The target is a post-transcriptional regulator from Bacillales, or possibly one domain of it.

Target sequence: MESEGKDQAELDKEFEAMCLSKAEEFRLLGYEYVTAQDIWECVSRNYGKEGTPALHRIVNDIYSLKVTTYMNYVTIAMYKGLK

Starting nanobody binder, numbered sequentially along the chain: AVQLQASGGGFVQPGGSLRLSCAASGFTVRLFSMGWFRQAPGKEREFVSYIEALSGSTYYADSVKGRFTISRDNSKNTVYLQMNSLRAEDTATYYCAKILYSYGVESGAGADYWGQGTQVTVSS

The predicted pose of the binder on its target:
Amino acid sequence: MESEGKDQAELDKEFEAMCLSKAEEFRLLGYEYVTAQDIWECVSRNYGKEGTPALHRIVNDIYSLKVTTYMNYVTIAMYKGLK
Amino acid sequence: AVQLQASGGGFVQPGGSLRLSCAASGFTVRLFSMGWFRQAPGKEREFVSYIEALSGSTYYADSVKGRFTISRDNSKNTVYLQMNSLRAEDTATYYCAKILYSYGVESGAGADYWGQGTQVTVSS
């Protein structure tokens, strides 16, 4: 009956808030339609291939995401979504 | 290795209920969007339901709204589909999928990995 101290639902809300903040940053740069979900999909795109990421990696990946990296992701996602 | 194990299918009369389970291993379910799709013999695979990464917001095909409920249990790394008021047209093989790109999800194009299907048969 051992468990970690922090609630996973609370962590998920924190990740969403960070993604929302990043989306707002990109919207101020002129990318009007970016959502928190878009940011999260971009950040998490390789996580399944590498196993479960550590908390600090997730935080860093959201914080450090560049708009150029995001735009490249959008191009790839739209291309795959047309199938 | 990523694995998705769908189970809980079976034979049921119209108006009946079934609960499908999709147990995942090799990744953490809550970090990804997850979906249910179905394919009847001679038809194309169609979208049924999807639950968003993190937020847990849910979406449904029009044909199942009000009858089906998607949910997840992060502690069991499992996604569920509660199917109520079943009809003959719900007969199909049901697949769960890990979603990378929610754009175009209704076509299945954004799915990264597909589980083995589970058969649901609603007798006429």

Every structure and binding outcome described here is a computational prediction, not a measurement.

What does E52R+G104I, in CDR2 and CDR3, do to the starting binder? Predicted affinity rises, and this design becomes the baseline. G104 has no steady partner, whereas I104 rests against target M78 and G81, plausibly burying nonpolar surface. R52 lies against target Q37 as the glutamate did, but its positive charge may better suit the nearby target E16, which gains a hydrogen bond from binder S55. This design alone cannot divide the credit.

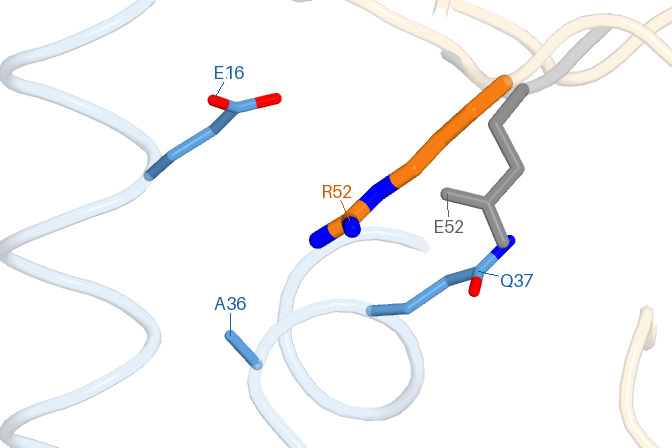
E52R near target E16, A36 and Q37, with the old side chain in gray, the new one in orange and target residues in blue. In every panel, a dashed line is a polar contact in that particular model; the description keeps to bonds found in a majority of the models.

How does the baseline respond to L31T+L100M+S102Q, in CDR1 and CDR3? Computed binding goes down sharply. In the baseline, L31 sits against target W40 and makes a backbone hydrogen bond to it, L100 makes one to target Y73, and S102 bonds to target Q37 and E41. The new design cannot be placed reliably on the target, so it is unclear which of these contacts matters most.

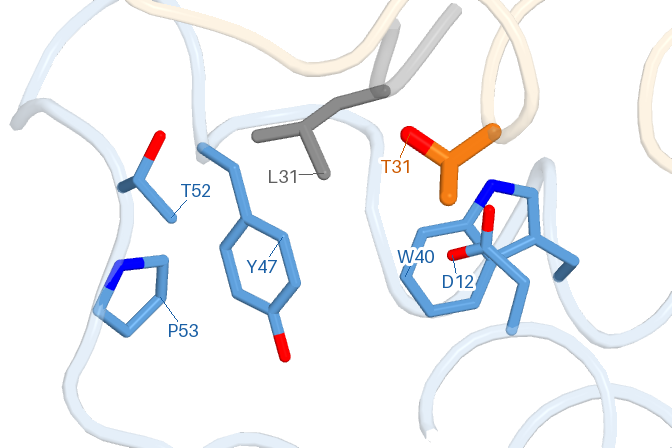
L31T with target W40, Y47, T52 and P53.

What follows from R30L+S33G+R52N, across CDR1 and CDR2? The result is a large predicted loss. Leucine cannot reproduce the salt bridge from R30 to target D12, asparagine shortens the side chain lying against target Q37, and glycine removes a hydroxyl close to target Q37 and E41. Giving up two positive charges beside an acidic surface is a plausible cause, but no trustworthy pose emerges to confirm it.

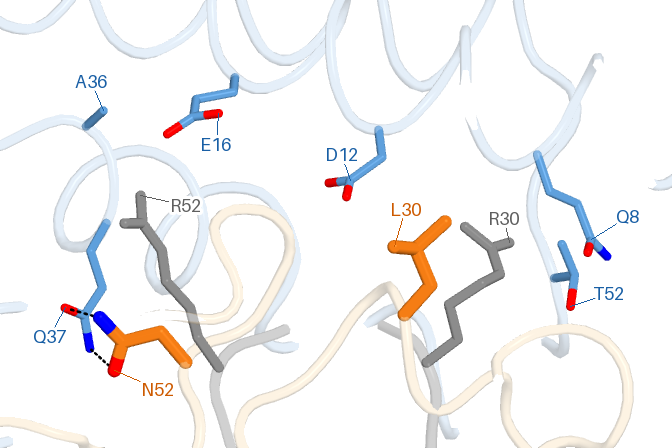
R30L and R52N with target Q8, D12, E16 and Q37.

What is the effect of S55Y alone, in CDR2? Predicted affinity falls steeply. Serine forms both side-chain and backbone hydrogen bonds with target E16. Tyrosine keeps the backbone bond and leans on target K13 and E16, but the side-chain bond disappears, as do the bonds from binder Y50 and S102 to target Q37. A short, well-placed hydroxyl seems more useful here than added aromatic surface.

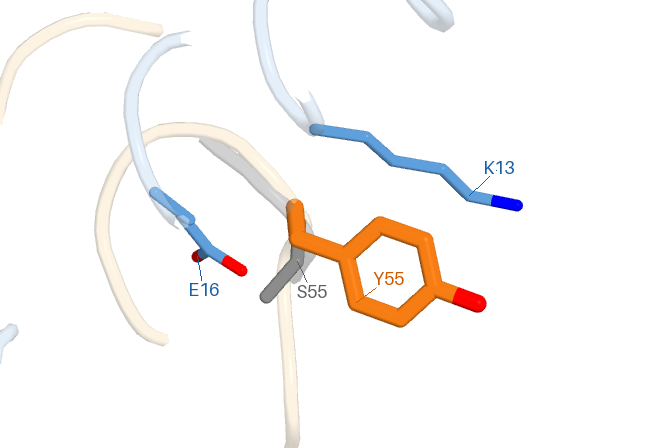
S55Y beside target K13 and E16.

How does G26Q+R30K+S102P, in CDR1 and CDR3, fare? It is predicted to be very harmful, and its position on the target is uncertain. G26 only grazes target G48. Lysine preserves the charge that R30 offers target D12, though with different geometry. Proline has neither the hydroxyl nor the backbone NH of S102, a residue bonded to target Q37 and E41, which makes it a reasonable but unproven suspect.

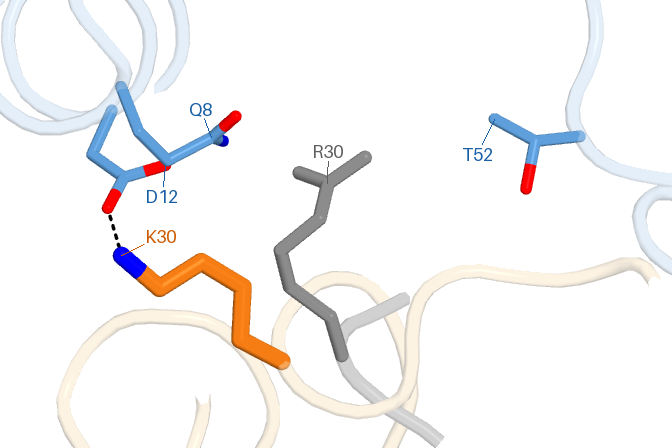
R30K with target Q8, D12 and T52.

What happens with Y101S in CDR3? Computed binding goes down. The tyrosine ring lies against target Y73, A77 and M78 on a helix, while serine makes only glancing contact with target E41, Y73 and A77. Binder Y103 picks up hydrogen bonds to target D38 and Y70, but these apparently do not repay the lost packing.

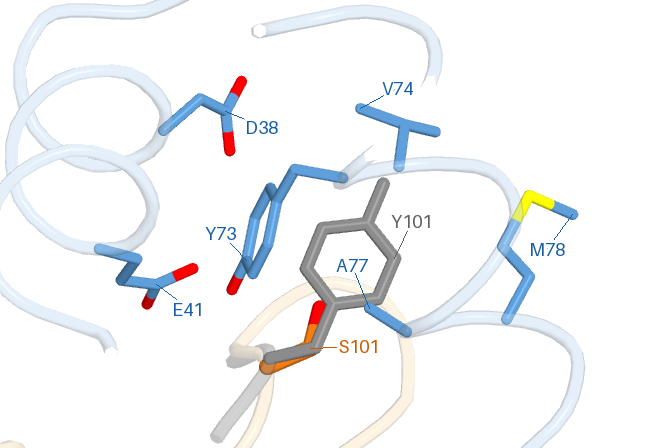
Y101S among target E41, Y73, V74, A77 and M78.

Where does L31F+L54M, in CDR1 and CDR2, lead? It leads to a large predicted loss. F31 keeps its hold on target W40 and also reaches target T52, P53 and I58. M54 stays against target D12 and W40 but trades target E16 for F15, and neighboring binder S55 loses its hydrogen bonds to E16. The altered shapes may displace polar contacts, although neither replacement can be blamed separately.

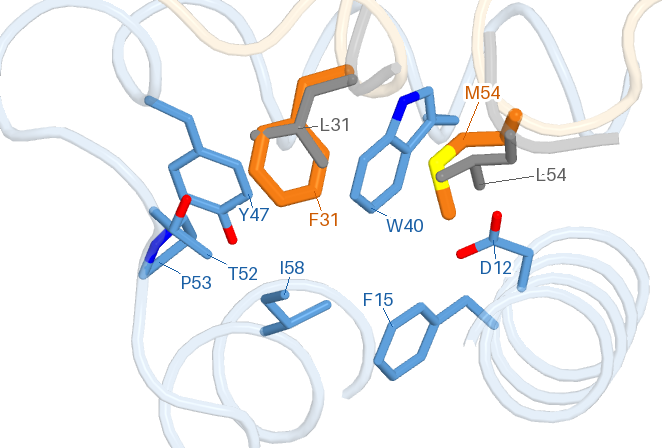
L31F and L54M with target D12, F15, W40, P53 and I58.

What if the CDR1 phenylalanine comes with CDR3 replacements, as L31F+Y101D+I104V? Predicted affinity falls far below the baseline. F31 again extends to target P53 and I58. D101 hydrogen-bonds to target Y73 and still meets A77, but gives up the ring's packing against target Y73 and M78. V104 keeps target G81 and also lets go of M78. Uncovering that methionine and putting a charge beside a nonpolar patch may both contribute.

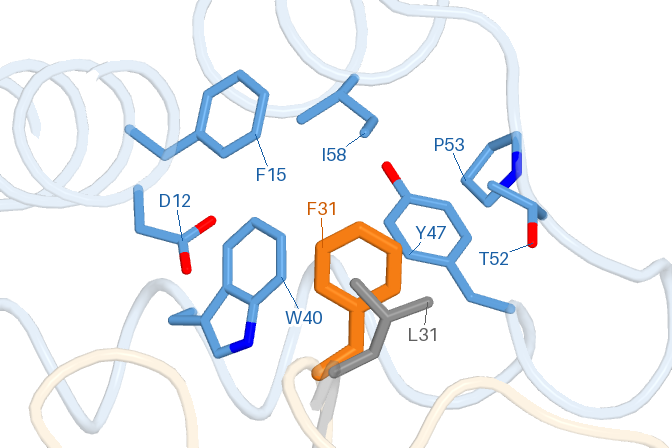
L31F with target W40, Y47, P53 and I58.

How does L31Y+S55Y, with a new tyrosine in each of CDR1 and CDR2, compare with the baseline? Computed binding goes down by a wide margin. Y31 adds target Y47 and P53 to its contact with W40, but Y55 merely rests on target E16, with none of serine's hydrogen bonds. Since S55Y causes a large predicted loss alone, it may account for this one, leaving the role of L31Y open.

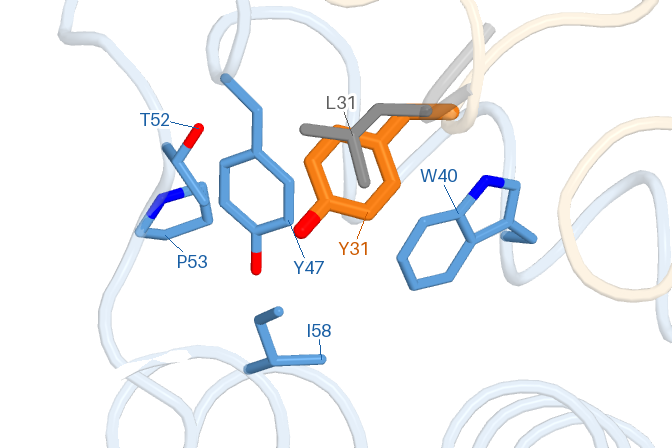
L31Y beside target W40, Y47 and P53.

What do the CDR2 replacements R52S+L54N bring? They bring a heavy predicted loss, with no dependable placement of the binder. In the baseline, R52 lies along target Q37 and L54 fits among target D12, E16 and W40. Serine gives up reach and charge, and asparagine offers a polar amide where leucine meets the tryptophan. Either could be costly.

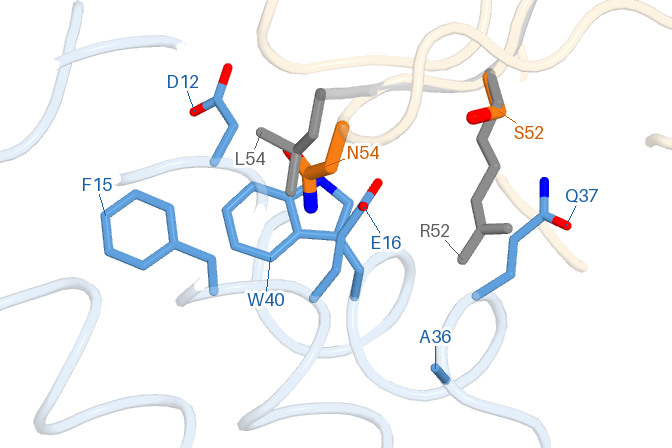
L54N and R52S laid onto the earlier design's pose, with target D12, E16, Q37 and W40.

What does L54F do by itself? This replacement is predicted to be strongly harmful. Phenylalanine still touches target E16 and W40 but leaves D12, and the binder shifts. In CDR1, T28, R30 and F32 lose contacts with target T52, Q8 and G48 respectively, and new contacts elsewhere do not compensate. The site appears to need leucine's shape as well as its nonpolar character.

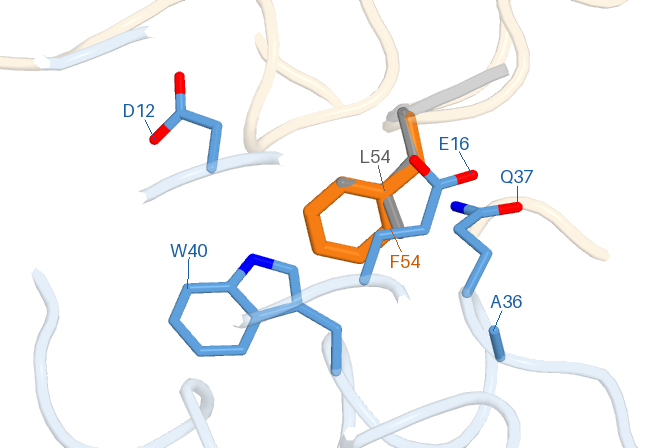
L54F with target D12, E16 and W40, the old binder laid onto the new pose.

What happens when R52E restores the starting residue in CDR2? Predicted affinity falls, so R52 stays. Both side chains lie against target Q37, but with glutamate the binder loses the hydrogen bonds from Y50 to target Q37 and from the S55 side chain to target E16. This reversal isolates a contribution from arginine, perhaps because a positive charge sits more comfortably near E16 than a negative one.

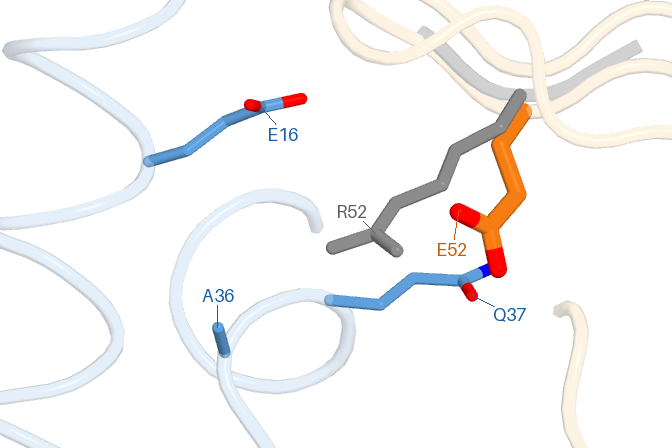
R52E near target E16, A36 and Q37.

How does L31Y+Y50L+L54I, in CDR1 and CDR2, perform? Computed binding goes down greatly. Y31 adds contact with target P53, but L50 cannot make the tyrosine's hydrogen bond to target Q37. I54 keeps target D12 and W40 while losing E16, and binder S55 no longer bonds to E16 either. Weaker anchoring of CDR2 is a likely explanation, though it cannot be assigned to one replacement.

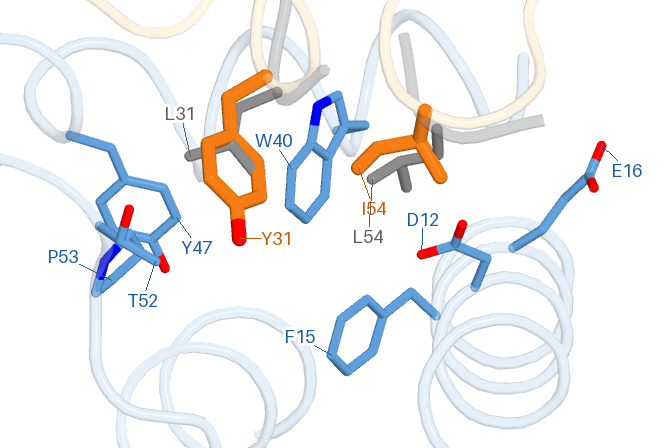
L31Y and L54I with target D12, E16, W40 and P53.

What comes of T28P+S102T+A111I, in CDR1 and CDR3? There is a predicted gain, and all three enter the baseline. P28 gives up a hydrogen bond to target T52. T102 retains serine's bonds to target E41, though not to Q37, and I111 brushes target K80 and G81, where alanine had no steady contact. Elsewhere, binder S33 bonds to target E41, while L100 and Y101 gain packing against target Y73 and V74 respectively. The replaced residues' own contacts explain little; their more restricted shapes may help seat the loops.

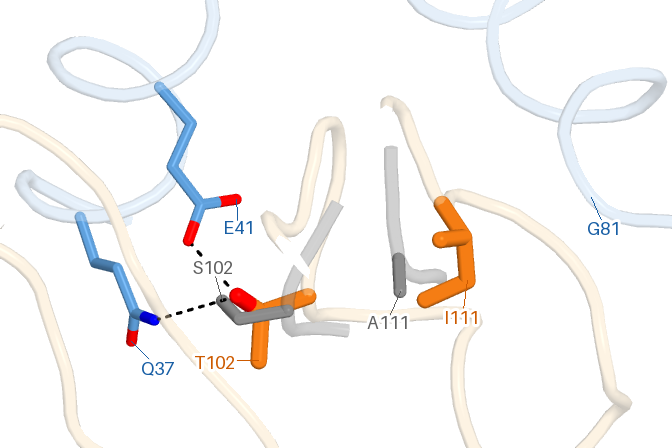
S102T and A111I with target Q37, E41 and G81.

What does Y103R in CDR3 do to this baseline? Computed binding goes up, and R103 is carried forward. Tyrosine only skims target D38, whereas arginine forms a salt bridge with it and a hydrogen bond to the backbone of target Y33. A long, positively charged hydrogen-bond donor appears to make use of an acidic site that the ring left largely unengaged.

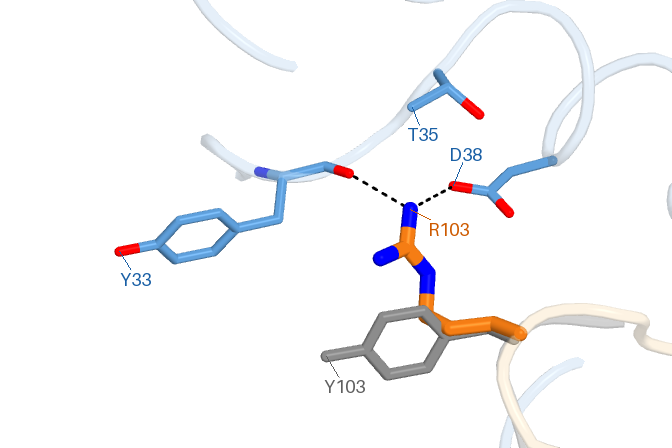
Y103R with target Y33, T35 and D38.

How does F27H+L54W+I111H, with one replacement in each CDR, turn out? Predicted affinity falls sharply. H27 settles against target G48, but W54 exchanges target E16 for F15, and binder S55 loses its backbone bond to E16. H111 lacks the backbone hydrogen bond that I111 makes with target G81 in the current baseline. Crowding at position 54 would agree with the L54F result, though loosening of CDR3 may add to the loss.

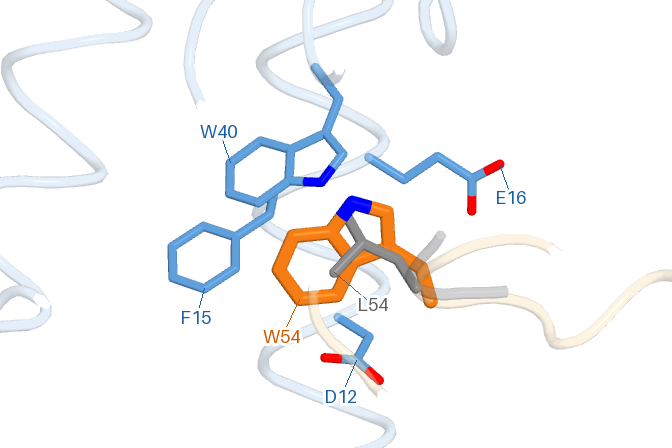
L54W among target D12, F15, E16 and W40.

What is the outcome of A53V+L100I, in CDR2 and CDR3? The pair is predicted to be highly harmful. V53 presses on target W40, which alanine scarcely reaches, and binder S55 loses its backbone bond to target E16. I100 keeps target Y73 but meets R45 in place of A77 and K80, and the backbone bond from binder G110 to target A77 disappears. Branching close to the backbone may disturb either loop.

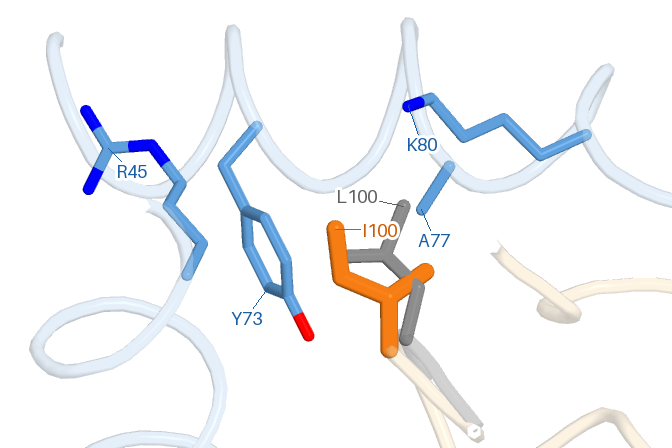
L100I with target R45, Y73, A77 and K80.

Where does L31Y+I111L, in CDR1 and CDR3, leave the design? Computed binding goes down. Y31 holds on to target W40 but swaps target Y47 for P53. L111 only brushes target K80 and G81, without the backbone bond to G81. Either change might outweigh the new hydrogen bonds from binder R30 and R52 to target Q8 and Q37.

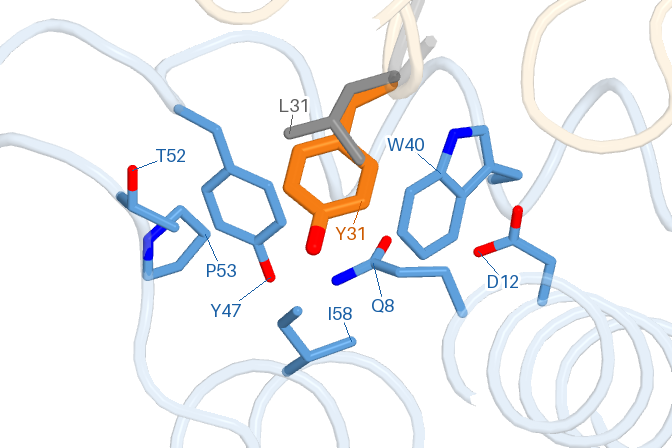
L31Y with target W40, Y47, T52 and P53.

What about L31I+Y101K, also in CDR1 and CDR3? The pair is predicted to be harmless but brings no clear gain, so the baseline stands. I31 preserves leucine's contacts with target W40 and Y47. K101 loses target V74 but still lies along Y73 and A77, and adds a salt bridge to target D38 and a hydrogen bond to target Y70. Its long carbon chain and charged tip may together substitute for the ring.

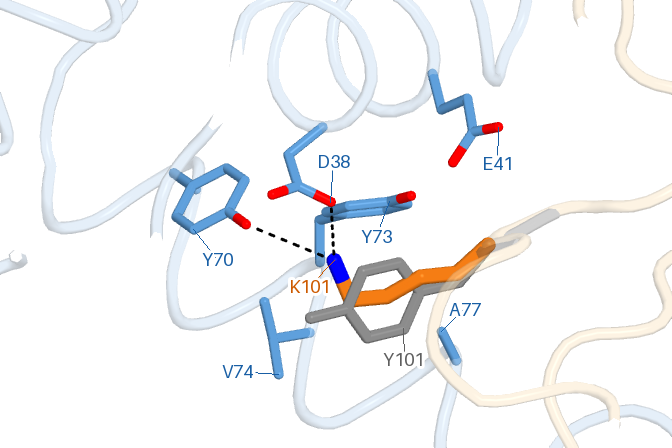
Y101K with target D38, Y70, Y73, V74 and A77.

The best design overall carries T28P+E52R+S102T+Y103R+G104I+A111I. Its predicted affinity is far above that of the starting binder, and its interface is modelled with confidence.

Final sequence: AVQLQASGGGFVQPGGSLRLSCAASGFPVRLFSMGWFRQAPGKEREFVSYIRALSGSTYYADSVKGRFTISRDNSKNTVYLQMNSLRAEDTATYYCAKILYTRIVESGAGIDYWGQGTQVTVSS

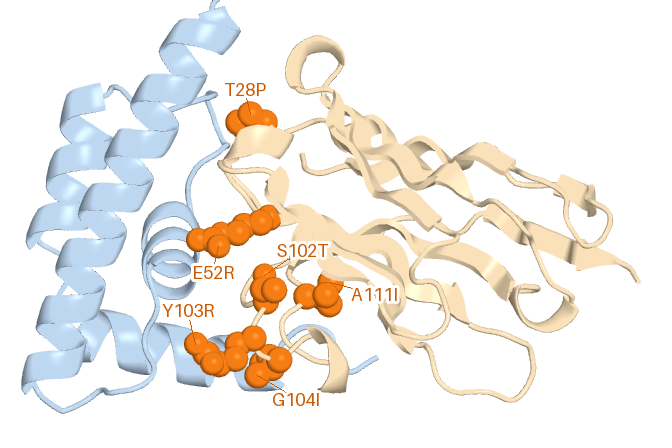
The whole final complex, with the target in pale blue, the binder in pale orange and the side chains that differ from the start as orange spheres.

The predictions favor a binder that meets this target's acidic residues with positive charges and small hydroxyl-bearing side chains. Binder R30 pairs with target D12 and R103 with target D38, while R52 lies against target Q37, near E16. Binder S55 bonds to target E16, and S33 and T102 to target E41. Single replacements support R52, S55 and R103 directly; the case for the others rests on contacts and combined replacements.

They also favor closely fitted nonpolar side chains. Around target W40, that means leucine at binder position 54 and leucine or possibly isoleucine at 31. Along the target stretch from Y73 to M78, it means binder L100, I104 and a residue at 101 long enough to pack, such as tyrosine or perhaps lysine. Backbone bonds from binder G110 and I111 to target A77, K80 and G81, and a salt bridge from binder D112 to target K80, complete this edge.

The predictions argue against phenylalanine at binder position 54, tyrosine at 55, glutamate at 52 and serine at 101. Other replacements of L54, aromatics at 31, and proline or glutamine at 102 appear only in combinations with predicted losses, so they warrant caution. Extra bulk is generally disfavored when it costs the hydrogen bonds to target E16.